A helical minibinder for a TetR-like domain from Streptococcus agalactiae

The binder covers a mostly helical surface of the target, a TetR-like C-terminal domain-containing protein from Streptococcus agalactiae. Aromatic and aliphatic side chains make up much of this patch, with polar and charged groups among them. The binder is a 76-residue miniprotein that lays two helices across it. All structures and binding outcomes here come from computational prediction, and none has been measured experimentally.

Target sequence: LYEEVILKEMLSYMYTNKEIIKSFVCFFPNIYNIIKDYIKGMIIHSDIPDLEKQLETAYQIPYSFALDIYISTIESIILNWIDNDFTEEPEEIAKYITSVVRI

Starting binder sequence: QKEKEKKKKYLLFFYLFGESIRETAIENIIEVAKELEEDDDEDDEEEIEKLEVAVEAVEVAEDMMDEVIELLEELN

Here is the predicted structure of the unmutated complex.
């Protein structure tokens, strides 16, 4: 994703507020759906040329399945970061995301 | 001009993310408040902590939304 700068800003905001995020996730697990919806919105409304074709080519499955895997992969990295007490710096997580979901 | 519009779109999306968190936290505040009102005689320590976390989440979400508004104004 060429929106790496915006991604890093979101991740940085999460990092700054990590204590409340960890507590909120503990009591209100539906926040995971909010995170997923946010990631989906950013991807669908991005200016990635021919996103549907790129995803189908990269994953070799229909768009709806490829998009879901793409979103879920990003979410999984973020959730793992939260579960590991935000050990990594936001810049590292942004690099992990872009490395894994490169299309 | 095109780059400026793209940044505005992403900032607006970040604002919507904050609003979703705020709305969810407010819903949980209301639900917890109902539970406390219905049964006041017990040790409500967990429910009180849950309420405190939800209130703080509203504050964090509102701060994030305010920061996004400031960034959008800078793009004008």
């Amino acid at each position: 994703l060429y929106e790496e700068v915006i991604l890093k800003e979101m991740l940085s905001y999460m990092y700054t507020n990590k204590e409340i995020i960890k507590s909120f996730v503990c009591f209100f697990p539906n926040i995971y759906n909010i995170i997923k919806d946010y990631i989906k919105g950013m991807i669908i409304h991005s200016d990635i040329p021919d996103l549907e074709k790129q995803l189908e080519t990269a994953y070799q499955i229909p768009y709806s399945f490829a998009l879901d895997i793409y979103i879920s992969t990003i979410e999984s990295i973020i959730l793992n970061w939260i579960d590991n007490d935000f050990t990594e710096e936001p810049e590292e997580i942004a690099k992990y995301i872009t490395s894994v979901v490169r299309i | 001009q095109k780059e400026k519009e793209k940044k505005k779109k992403y900032l607006l999306f970040f604002y919507l993310f904050g609003e979703s968190i705020r709305e969810t936290a407010i819903e949980n505040i209301i639900e917890v408040a109902k539970e406390l009102e219905e049964d006041d005689d017990e040790d409500d320590e967990e429910e009180i902590e849950k309420l405190e976390v939800a209130v703080e989440a509203v504050e964090v979400a509102e701060d994030m939304m305010d920061e996004v508004i400031e960034l959008l104004e800078e793009l004008n």

The first variant combines K50H, V53T and E56S in the binder's second helix. Lys50 lies against target Phe27 and Phe28, Val53 against Ser23, Phe24 and Phe27, and Glu56 against Ile20. Predicted affinity decreases, and the starting design is kept. The binder can no longer be placed reliably, so its new contacts are unknown. A hydroxyl at position 53 may suit the aromatic surroundings poorly, but the three effects cannot be separated.

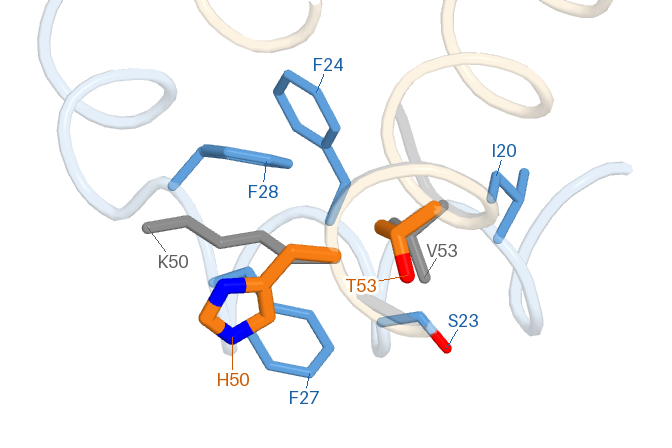
V53T and K50H, laid onto the earlier pose near target Phe24, Phe27 and Phe28, with old side chains gray, new ones orange and target residues blue. Throughout, dashed lines are the polar contacts of just the one model drawn; a bond that most other predictions lack is treated as absent in the text.

Next come K9Q, A54M and E56A. Binder Lys9 forms a salt bridge with target Asp47 and rests against His45, hydrogen bonding to its backbone. Ala54 touches target Phe28, and Glu56 touches Ile20. The combination is expected to hurt and is dropped. Again the pose is uncertain. Glutamine cannot form a salt bridge and methionine needs more room than alanine, so either could contribute.

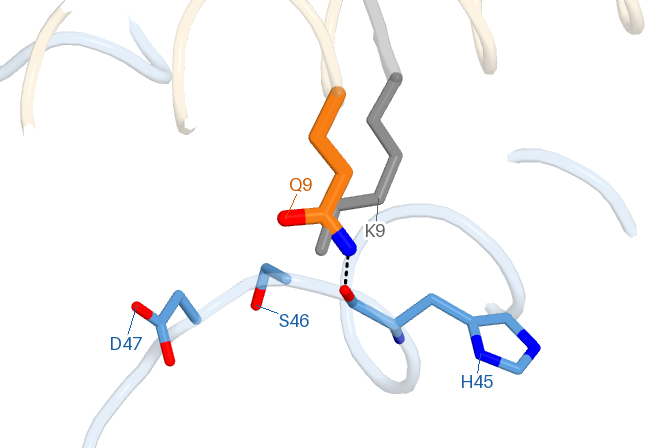
K9Q beside target His45, Ser46 and Asp47.

Another variant pairs F14Q with E46L. Binder Phe14 sits among target Met10, Tyr13 and Tyr38, while Glu46 only grazes Phe27. Predicted affinity increases greatly, making this the best design so far. Gln14 hydrogen bonds to target Glu9 and stays against Tyr13, and Leu46 settles onto Phe27. Binder Phe17 also gains contact with target Tyr13 and Ile21. An amide beside an acid and a leucine beside a ring are both plausible matches, though neither is tested alone.

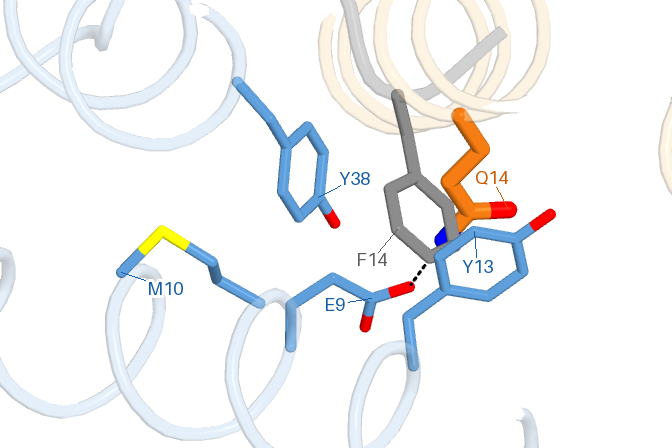
F14Q among target Glu9, Met10, Tyr13 and Tyr38.

On that background, F13Y, Q14F and L16N are made together. Binder Phe13 contacts target Tyr38, Gly41, Met42 and His45, Gln14 meets Glu9 and Tyr13, and Leu16 has no lasting partner. This set is expected to hurt badly and is discarded. Tyr13 of the binder keeps only target Met42 and His45. Phe14 touches target Glu9, Met10 and Tyr13 without the hydrogen bond, and Asn16 stays off the interface. A poorer fit at either 13 or 14 could explain the loss.

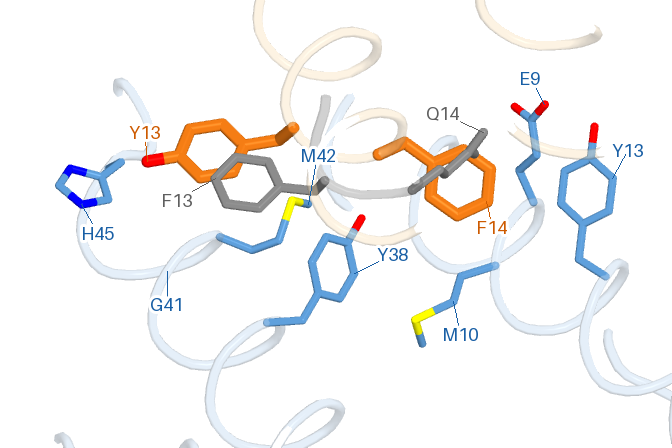
F13Y and Q14F near target Glu9, Tyr13, Tyr38, Met42 and His45.

The following variant carries K9R, I21L and A57T. At this stage binder Lys9 pairs with target Asp47, Ile21 touches Ile31 and Ile34, and Ala57 touches Ile20 and Phe24. The mutations are expected to help, and all three are carried forward. Arg9 keeps the salt bridge while reaching the side chain and backbone of target His45. Leu21 trades target Ile34 for Phe24, and Thr57 keeps alanine's partners. Arginine's broad charged group may serve both neighbors well, although the credit belongs to the set.

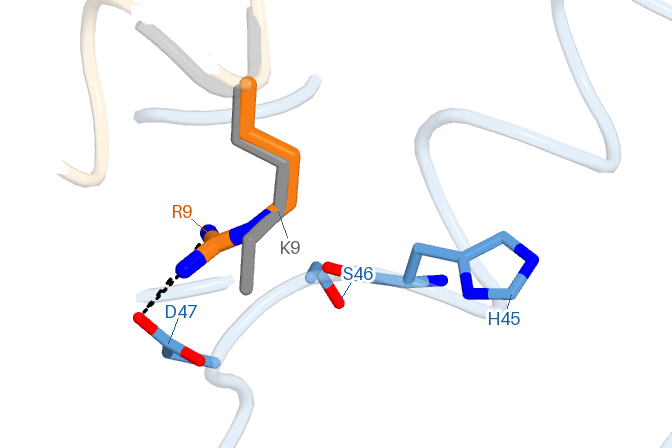
K9R beside target His45, Ser46 and Asp47.

E42S alters a binder loop residue that has no persistent contact with the target. Predicted affinity decreases sharply, so Glu42 stays. Ser42 makes no lasting contact either. Elsewhere some contacts appear and others vanish, including that of binder Leu21 with target Phe24, but they do not clearly explain the result.

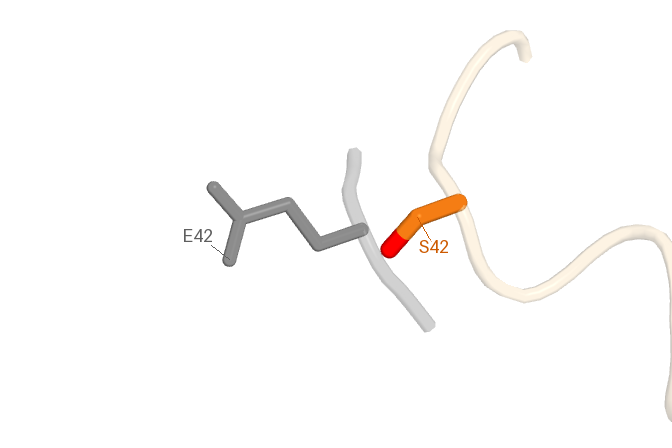
E42S, with no target residue close enough to be drawn.

R9D and L21Y replace the binder arginine that engages target His45 and Asp47 and the leucine that lies against Phe24 and Ile31. A large decrease in predicted affinity follows, and neither is kept. Asp9 loses its hold on the target and would probably be repelled by Asp47. Tyr21 retains leucine's partners, but its bulk may disturb the neighboring binder residues Phe17 and Ser20, which lose target Ile35 and Ile34 respectively.

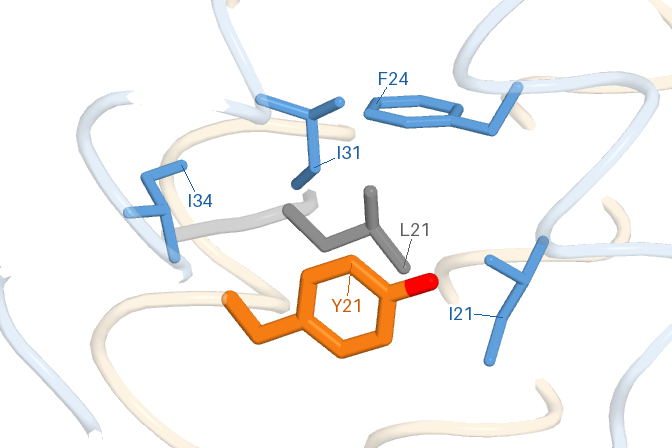
L21Y among target Ile21, Phe24, Ile31 and Ile34.

E56F puts a ring where binder Glu56 leans on target Ile20. Predicted affinity is essentially unchanged, and the glutamate is retained. Phe56 touches the same isoleucine and nothing new, suggesting that extra hydrophobic surface has little to gain here.

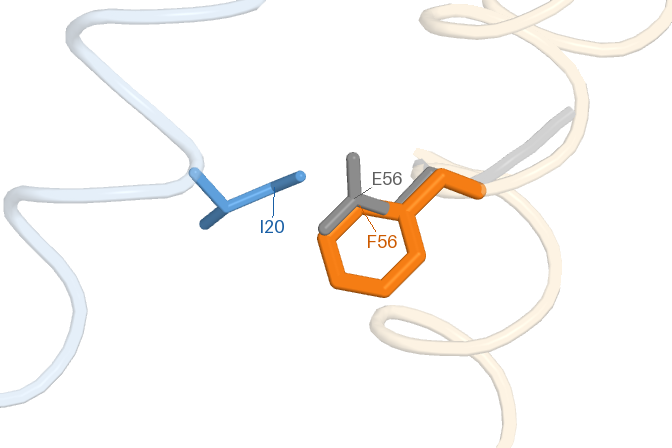
E56F next to target Ile20.

F13L is then combined with M64R. Binder Phe13 spans target Tyr38, Gly41, Met42 and His45, and Met64 touches Tyr13 and Asn17. The pair is expected to hurt considerably and is set aside. Leu13 reaches only target Gly41 and His45, and Arg64 only Tyr13. Leucine may cover this site less well than a flat ring, though the new charge at 64 could also be responsible.

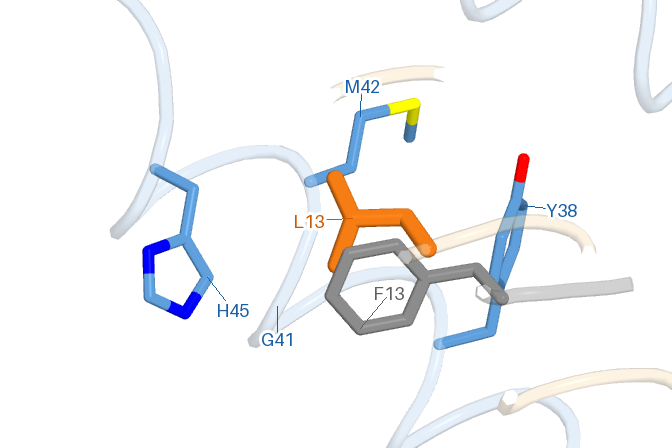
F13L facing target Tyr38, Gly41, Met42 and His45.

V53A shortens the binder valine that sits among target Ser23, Phe24 and Phe27. With this single mutation, predicted affinity decreases steeply, so the valine remains. Ala53 reaches only target Phe27. The missing methyl groups probably leave a gap against the target helix.

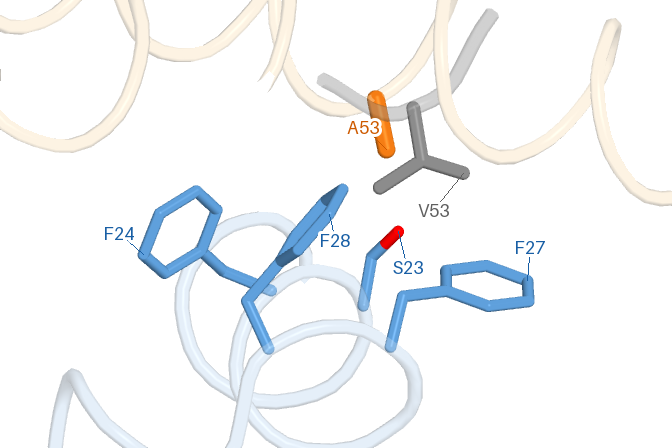
V53A near target Ser23, Phe24, Phe27 and Phe28.

T24E lengthens a binder residue that touches target Phe24 and Ile34. Predicted affinity increases, and this becomes the best design so far. Glu24 keeps both contacts and extends to target Asn30, with which it forms a hydrogen bond. Its carbon stem probably preserves the nonpolar fit while its carboxylate reaches a polar partner that threonine could not.

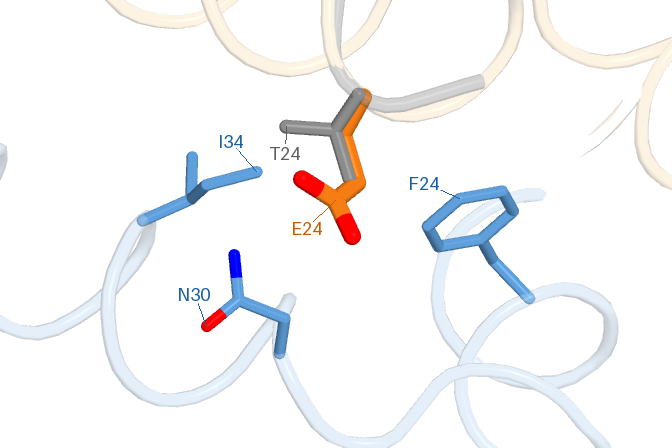
T24E with target Phe24, Asn30 and Ile34.

Q14M, L21Q and A54L come next. Binder Gln14 now rests against target Tyr13, Leu21 against Phe24 and Ile31, and Ala54 against Phe28. Together they are expected to hurt greatly, and they are dropped. No dependable pose emerges. Burying a polar amide at 21 and crowding position 54 are both possible causes.

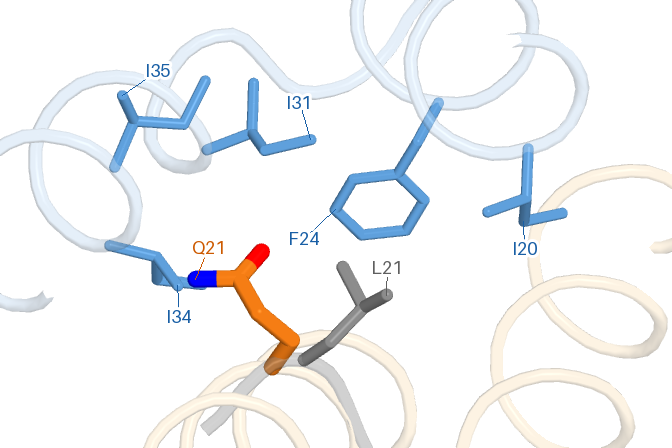
L21Q, laid onto the earlier pose near target Phe24, Ile31, Ile34 and Ile35.

F13I and M64D revisit binder Phe13, on the target surface from Tyr38 to His45, and Met64, beside target Tyr13 and Asn17. Predicted affinity decreases by a wide margin, leaving the best design so far in place. Ile13 keeps all of phenylalanine's partners, while Asp64 hydrogen bonds to target Asn17 but leaves Tyr13. The new bond may not repay the lost nonpolar contact. However, positions 13 and 64 again change together, so neither can be singled out.

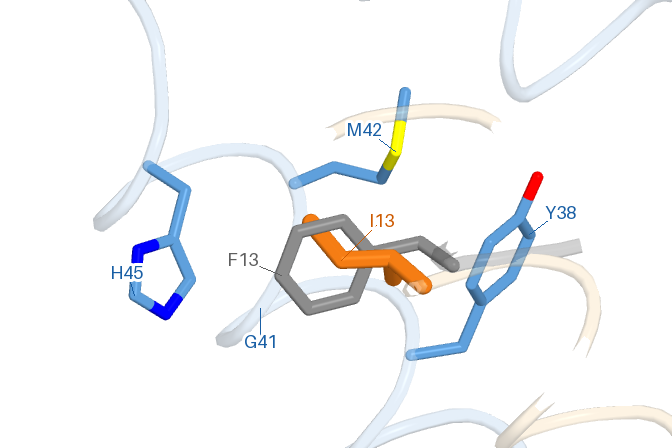
F13I facing target Tyr38, Gly41, Met42 and His45.

A further variant has Y10M, F17H and L46F. Binder Tyr10 touches target Glu9 and Met42, Phe17 nestles among Tyr13, Ile34, Ile35 and Tyr38, and Leu46 meets Phe27. These are expected to hurt severely and are not kept. The binder's position becomes uncertain. Histidine is smaller and more polar than phenylalanine and may suit the hydrophobic site at 17 poorly, but its effect is not isolated.

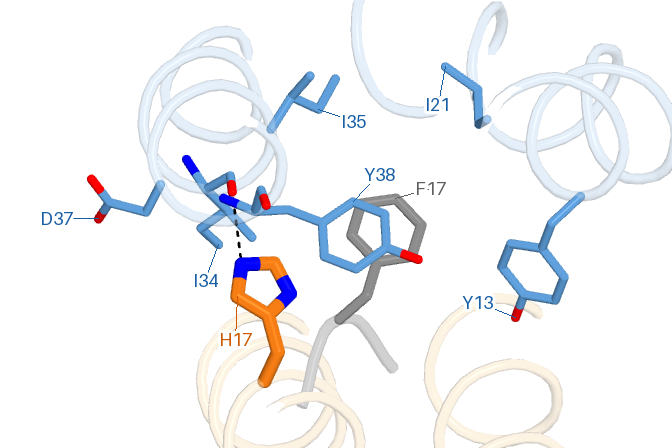
F17H near target Tyr13, Ile21, Ile34, Ile35 and Tyr38.

L21G, L46F and E49T affect binder Leu21, against target Phe24 and Ile31, and Leu46 and Glu49, both against Phe27. The result is a large decrease in predicted affinity, and the variant is discarded. It gives no reliable pose from which to read contacts. Glycine removes the side chain and tends to destabilize helices, though L46F, shared with the previous variant, may also contribute.

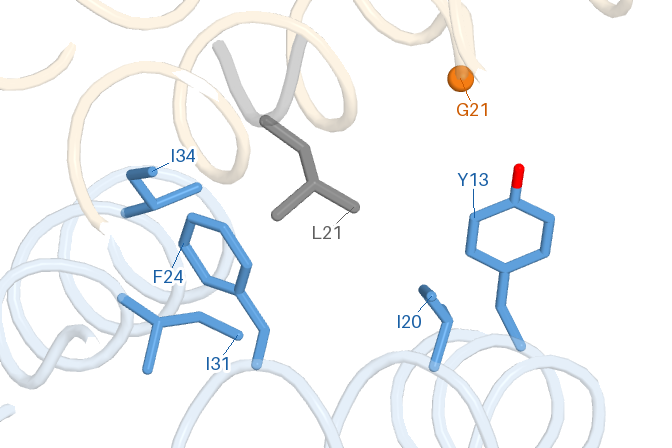
L21G, laid onto the earlier pose near target Phe24, Ile31 and Ile34.

G18N adds a side chain at binder Gly18, which has no regular contact with the target. It is expected to hurt, so the glycine stays. Asn18 hydrogen bonds to target Tyr13, but binder Val60 loses target Ile20 and Met64 loses Asn17. Accommodating the side chain may nudge the second helix away, at a cost greater than the bond returns.

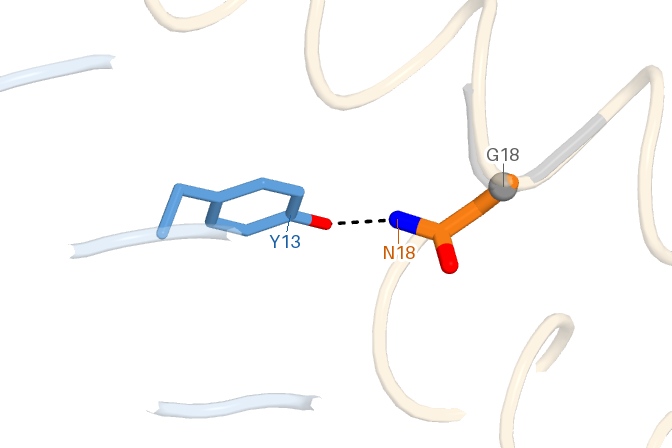
G18N beside target Tyr13.

The best design overall carries K9R, F14Q, I21L, T24E, E46L and A57T. Its predicted affinity is far higher than that of the start, and its interface is modelled with confidence.

Final binder sequence: QKEKEKKKRYLLFQYLFGESLREEAIENIIEVAKELEEDDDEDDELEIEKLEVAVETVEVAEDMMDEVIELLEELN

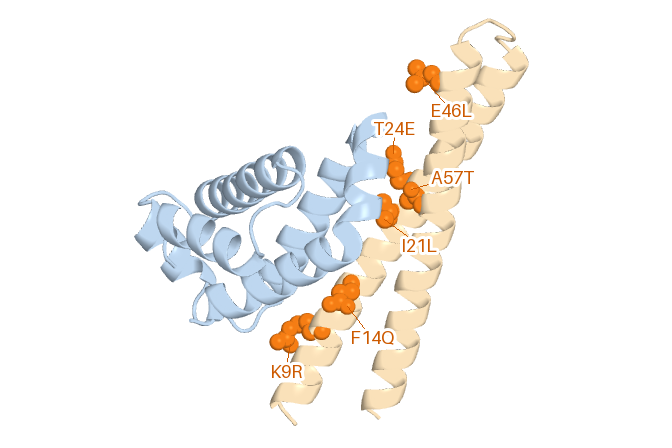
The final complex, with the target pale blue, the binder pale orange and side chains that differ from the start as orange spheres.

Against this target, the predictions favor a hydrophobic center with polar partners at its edges. On the binder's first helix, that means Phe13 over target Tyr38, Gly41, Met42 and His45, Phe17 against Tyr13, Ile34, Ile35 and Tyr38, and a medium aliphatic residue at 21 against Phe24 and Ile31. Around these, they favor arginine at 9 for target His45 and Asp47, glutamine at 14 beside Tyr13, and glutamate at 24 for Asn30. On the second helix, they favor Leu46 and Val53 by target Phe27, small residues at 54 and 57, and Met64 by Tyr13.

Single mutations give the clearest guidance: the predictions favor glutamate at binder position 24, are indifferent to phenylalanine at 56, and disfavor alanine at 53, asparagine at 18 and serine at 42. Combined mutations also caution, less certainly, against removing the positive charge at 9, replacing Phe13 or Phe17, making 21 polar, bulky or glycine, enlarging 54, and putting a charge at 64.